The target is an NADPH-dependent FMN reductase-like domain-containing protein from Lewinellaceae: MITVISGTNRKDSVTLAYAQHYVEALRAAGEGAQLLDLSEVSLAGLQREMYSPDTMDAAWRTLQETYILGAQKMVFISPEYNGSYPGVLKLFIDGISVNNYKQNFSGKIVALVGISSGRAGNLRGMDHLGDCLAHMGAWVLPNRTPVSLADQHLEDRILTDAPTVEELKKQIQQLITA

The starting design is a 73-residue helical minibinder: MREFIEEIIERIDEIDEARALLAMYELYEDLAAAGYDNEYAQRLRRVTIRRMRRMAEAGGGSEEIRRLLRRLR

The site combines a helical stretch of the target, Gln20 to Ala28, with a loop from Glu155 to Thr160 and the helix that follows. The loop presents acidic Glu155 and Asp156 near hydrophobic Ile158. The binder meets this surface with helices 2 and 3 and their connecting loop. All structures and binding changes here come from a prediction model and are not measurements.

The first step mutates the binder's methionine 24 to phenylalanine, leucine 31 to histidine and arginine 54 to alanine. Met24 touches target Thr160, Leu31 lies against target Glu24 and Ala28, and Arg54 forms a salt bridge with target Glu155. Per the model, these mutations probably lower affinity sharply. The variant cannot be placed reliably, so its contacts are unknown, but losing a charge pair while altering hydrophobic contacts is a plausible cause.

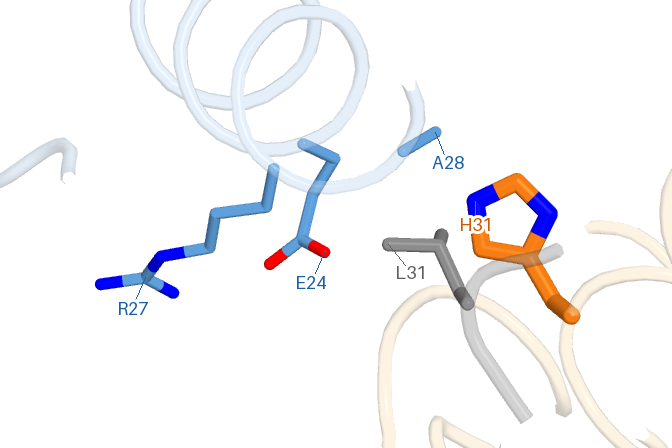
Leucine 31 to histidine beside target Glu24, Arg27 and Ala28, with the old side chain gray, the new one orange and target residues blue. Each close-up shows one of several predicted models, with close polar atoms joined by dashes; the description keeps to bonds found in a majority of the models.

Next come aspartate 16 to asparagine, alanine 20 to leucine and valine 47 to phenylalanine. Asp16 grazes target Ala162, Ala20 rests on it, and Val47 meets target Glu155, Asp156 and Ile158. The variant is predicted to bind less strongly than the running best, still the starting design. No dependable complex emerges; the larger side chains at 20 and 47 may crowd the interface.

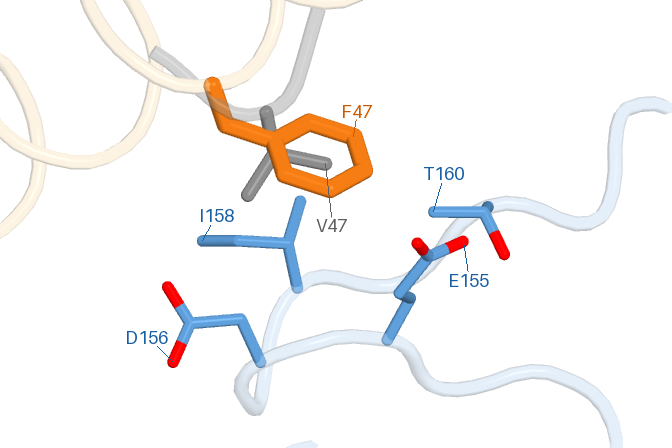
Valine 47 to phenylalanine near target Glu155, Asp156, Ile158 and Thr160.

Step three changes methionine 24 to alanine, valine 47 to alanine and arginine 50 to lysine. All face the target loop, where Arg50 pairs with target Glu155 and Asp156. The predicted call is much weaker binding, with no clear binding position. Alanines could leave gaps, and lysine keeps the charge but lacks arginine's broad hydrogen-bonding group.

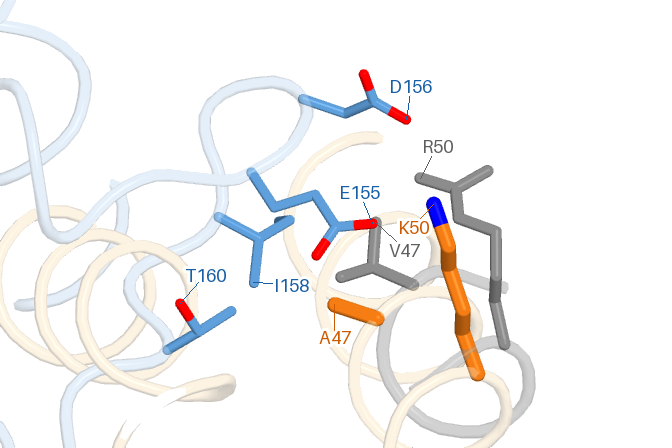
Valine 47 to alanine and arginine 50 to lysine, overlaid on the earlier pose near target Glu155, Asp156 and Ile158.

Step four combines methionine 24 to phenylalanine, arginine 50 to lysine and arginine 54 to histidine, replacing a neighbor of target Thr160 and partners of target Glu155. According to the model, affinity probably falls steeply. The geometry is uncertain, but histidine is short and mostly neutral, so it may pair poorly with the acidic loop.

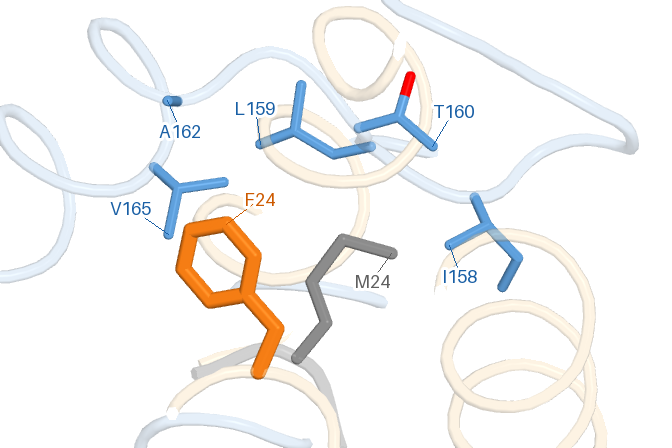
Methionine 24 to phenylalanine, overlaid on the earlier pose near target Ile158, Thr160 and Ala162.

Step five makes leucine 31 to arginine, tyrosine 40 to histidine and leucine 44 to valine. Leu31 sits on the target helix, Tyr40 spans target Gln20, His21, Glu24 and Ile158, and Leu44 also touches that isoleucine. This variant is expected to bind far less strongly than the running best. It docks unconvincingly, perhaps because smaller residues at 40 and 44 leave target Ile158 poorly covered.

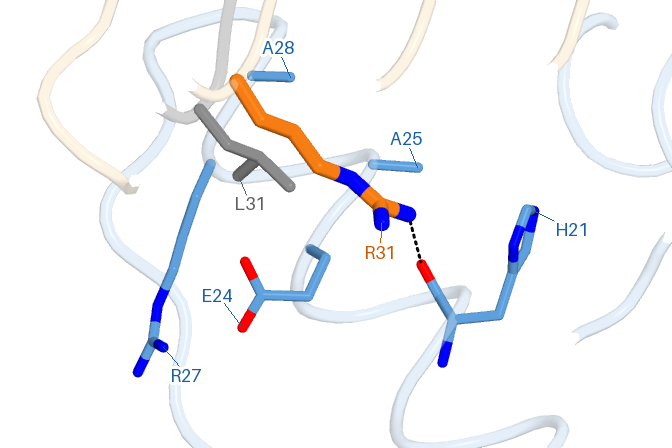
Leucine 31 to arginine beside target Glu24, Arg27 and Ala28.

Step six tries aspartate 30 to isoleucine, leucine 31 to valine and tyrosine 40 to valine. Asp30 and Leu31 share target Ala28, while Tyr40 bridges the target's helix and loop. The prediction is a large loss of binding, without a trustworthy arrangement. Valine cannot match tyrosine's reach, and these beta-branched replacements may also destabilize the binder's helices.

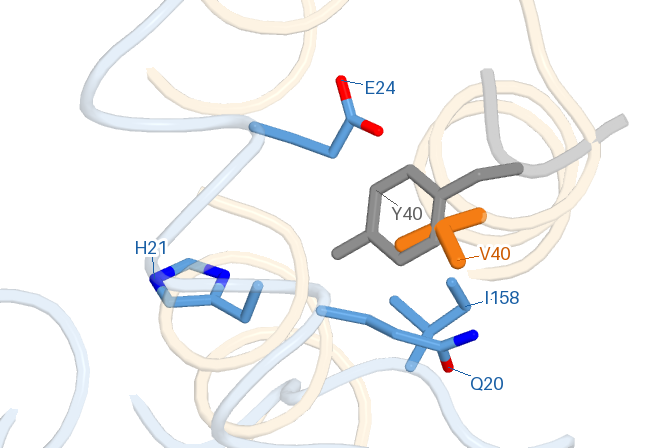
Tyrosine 40 to valine, overlaid on the earlier pose with target Gln20, His21, Glu24 and Ile158.

Step seven brings valine 47 to leucine, methionine 52 to leucine and isoleucine 65 to leucine. Only Val47 consistently touches the target, at Glu155, Asp156 and Ile158. Per the model, the set probably boosts affinity greatly, and it becomes the running best.

Leu47 keeps target Glu155 and Ile158 but leaves Asp156, while Leu52 and Leu65 make no lasting target contact. The binder's Arg43 no longer sits close to the like-charged target Arg157, although Ala20 and Arg51 lose packing against target Ala162 and Glu155, respectively. Better fit, less repulsion or leucine's preference for helices could contribute, and no single mutation can be credited.

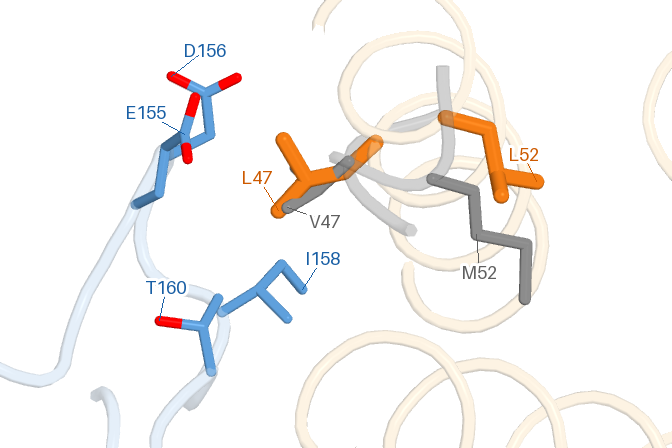
Valine 47 to leucine and methionine 52 to leucine, with target Glu155, Asp156, Ile158 and Thr160.

Step eight is glutamate 26 to histidine, on helix 2, where Glu26 only brushes target Lys169. The variant is computed to bind far less strongly than the running best, and its placement is unresolved. Since the mutation comes alone, this position matters despite its faint contact. Attraction between glutamate and lysine, which needs no tight packing, may be why.

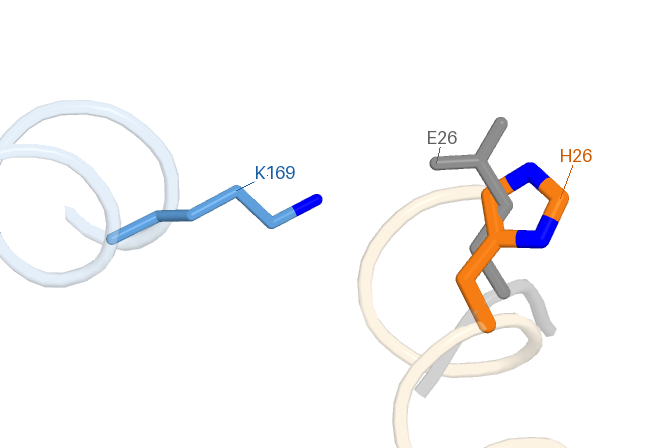
Glutamate 26 to histidine, overlaid on the earlier pose near target Lys169.

Step nine joins aspartate 13 to alanine, methionine 24 to leucine and aspartate 30 to alanine. Asp13 lies in a loop without a regular target partner, Met24 touches target Thr160, and Asp30 touches target Ala28. The predicted call is greatly reduced binding. With no reliable complex to inspect, one guess is that branched leucine fits less well than flexible methionine.

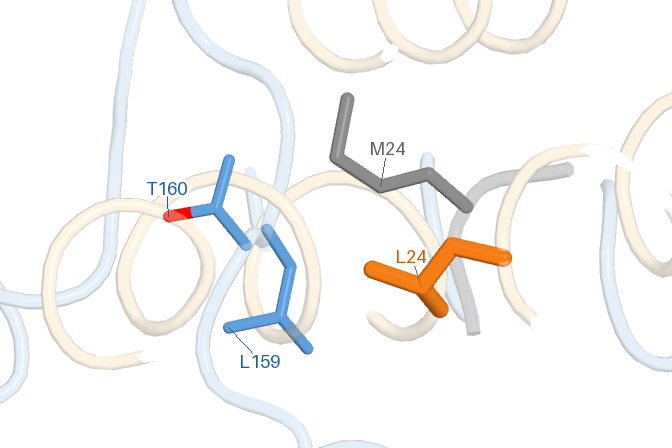
Methionine 24 to leucine, overlaid on the earlier pose beside target Leu159 and Thr160.

Step ten makes leucine 31 to methionine, asparagine 38 to lysine and arginine 50 to lysine. Leu31 contacts target Glu24 and Ala28, loop residue Asn38 hydrogen-bonds to that glutamate, and Arg50 pairs with the target's acidic loop. The model suggests that affinity drops heavily, and it settles on no clear orientation. Lysine's charge suits target Glu24, but its length may spoil the geometry asparagine provides; the other mutations could equally be responsible.

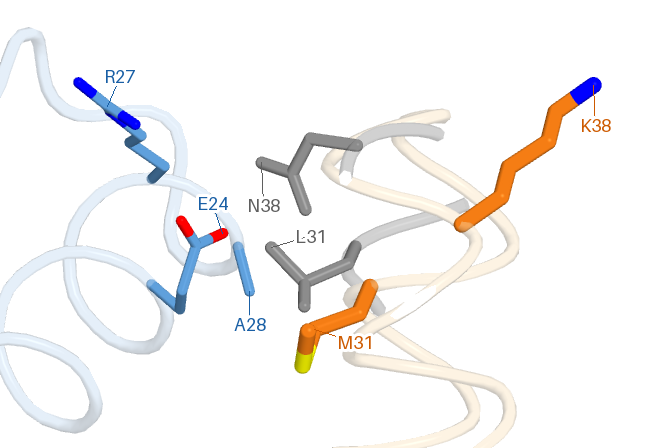
Leucine 31 to methionine and asparagine 38 to lysine near target Glu24, Arg27 and Ala28.

Step eleven tries alanine 20 to lysine, arginine 43 to glutamine and arginine 50 to asparagine. Ala20 now skims target Thr160 and Ala162, Arg43 leans on target Ile158, and Arg50 bridges target Glu155 and Asp156. The variant is predicted to bind less strongly than the running best.

Lys20 reaches target Thr160, Gln43 keeps target Ile158 and hydrogen-bonds to the backbone of target Asp156, and Leu31 gains target Arg27. However, Asn50 disengages, and Tyr40, Leu47 and Arg51 lose target His21, Glu155 and Thr160, respectively. The lost salt bridges and packing probably outweigh the gains.

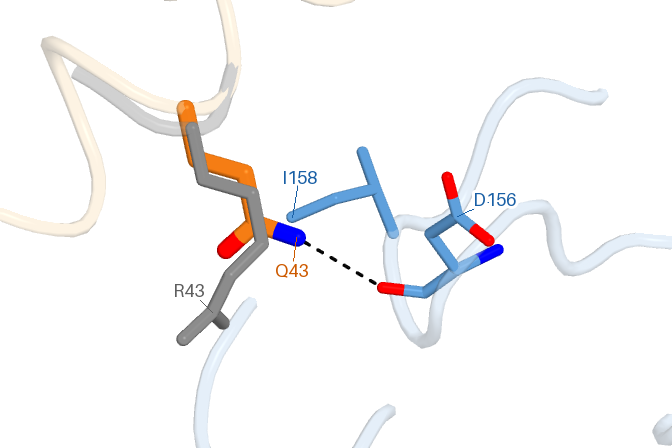
Arginine 43 to glutamine beside target Asp156 and Ile158.

Step twelve combines alanine 34 to asparagine, aspartate 37 to asparagine and methionine 55 to tyrosine. Ala34, on helix 2, just reaches target Arg27; the others have no persistent target contact. The prediction is enhanced binding, and all three mutations join the running best.

Asn34 hydrogen-bonds to the backbone of target Ala28, while Asn37 and Tyr55 remain unengaged. The binder's Arg19, Met24 and Leu31 gain target Ala162, Ile158 and Arg27, respectively, and Arg51 loses target Thr160. The new hydrogen bond may secure the interface's edge, though its effect is not isolated.

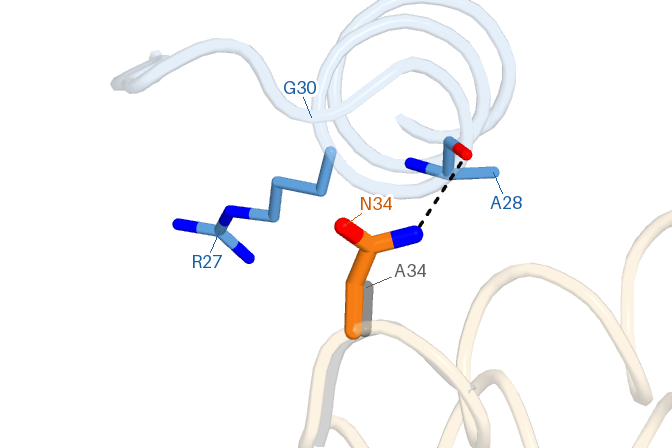
Alanine 34 to asparagine near target Arg27, Ala28 and Gly30.

Step thirteen changes asparagine 38 to aspartate, arginine 43 to leucine and arginine 54 to histidine. Asn38 bonds to target Glu24, Arg43 now bonds to the backbone of target Asp156 while touching Ile158, and Arg54 pairs with target Glu155. Per the model, affinity probably declines sharply. No firm placement results, but aspartate could repel target Glu24, and leucine's side chain cannot hydrogen-bond.

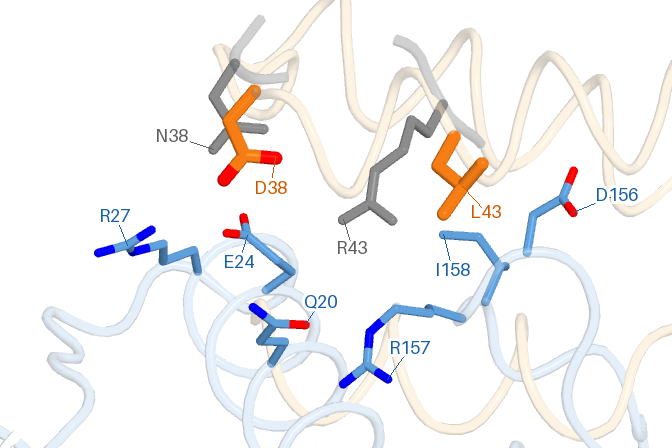
Arginine 43 to leucine and asparagine 38 to aspartate, overlaid on the earlier pose near target Glu24, Asp156 and Ile158.

Step fourteen is glutamate 6 to arginine, at a helix 1 position with no sustained target contact. The variant is expected to bind more strongly than the running best and replaces it. Arg6 finds no regular partner either, so contacts do not explain the gain.

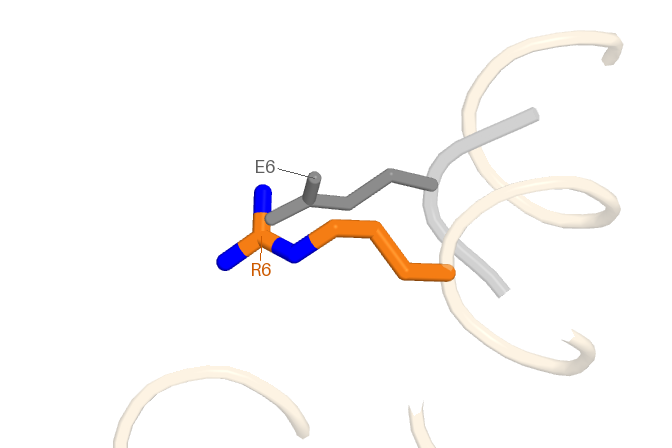
Glutamate 6 to arginine, with no target residue close enough to draw.

Step fifteen makes leucine 27 to isoleucine, leucine 31 to tyrosine and leucine 44 to alanine. Leu27 rests on target Ala25, Leu31 on target Glu24, Arg27 and Ala28, and Leu44 on target Ile158. The predicted call is much weaker binding, and the complex is too uncertain to read. Tyrosine may crowd the target helix while alanine uncovers target Ile158.

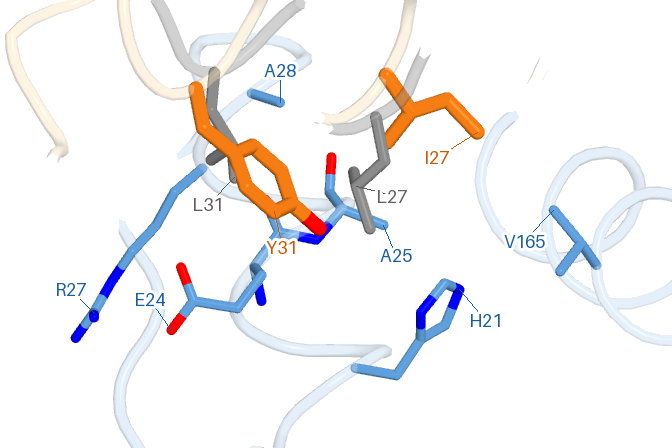
Leucine 31 to tyrosine and leucine 27 to isoleucine near target Glu24, Ala25, Arg27 and Ala28.

The overall best design carries the mutations of steps seven, twelve and fourteen and is predicted to bind far more strongly than the start: MREFIREIIERIDEIDEARALLAMYELYEDLAANGYNNEYAQRLRRLTIRRLRRYAEAGGGSEELRRLLRRLR

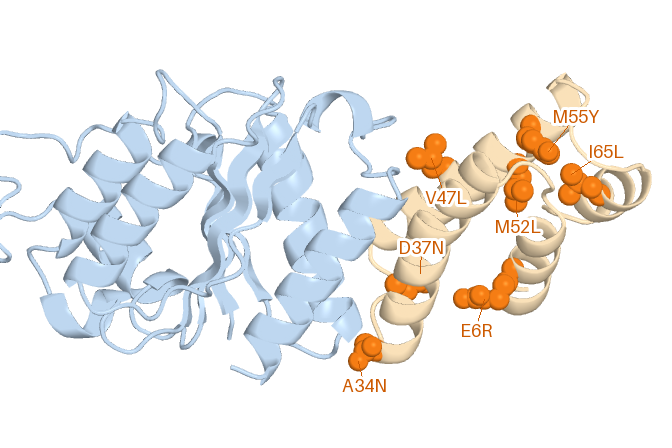
The final complex, with the target pale blue, the binder pale orange and side chains that differ from the start as orange spheres.

The predictions favor a binder with a hydrophobic center: Met24, Tyr40, Leu44 and Leu47 around target Ile158, and Leu27 and Leu31 against target Ala25 and Ala28. Around it they favor hydrogen bonds from Asn38 to target Glu24, and from Asn34 and Arg43 to the target backbone at Ala28 and Asp156. They also favor complementary charges, with arginines at binder positions 50, 51 and 54 facing target Glu155 and Asp156, and glutamate at 26 near target Lys169.

The clearest thing to avoid is histidine at binder position 26. With less certainty, because these mutations come in groups, the predictions also argue against shrinking the binder's Tyr40 or Leu44, replacing Met24, Leu31 or Asn38, and giving up the arginines that face the acidic loop.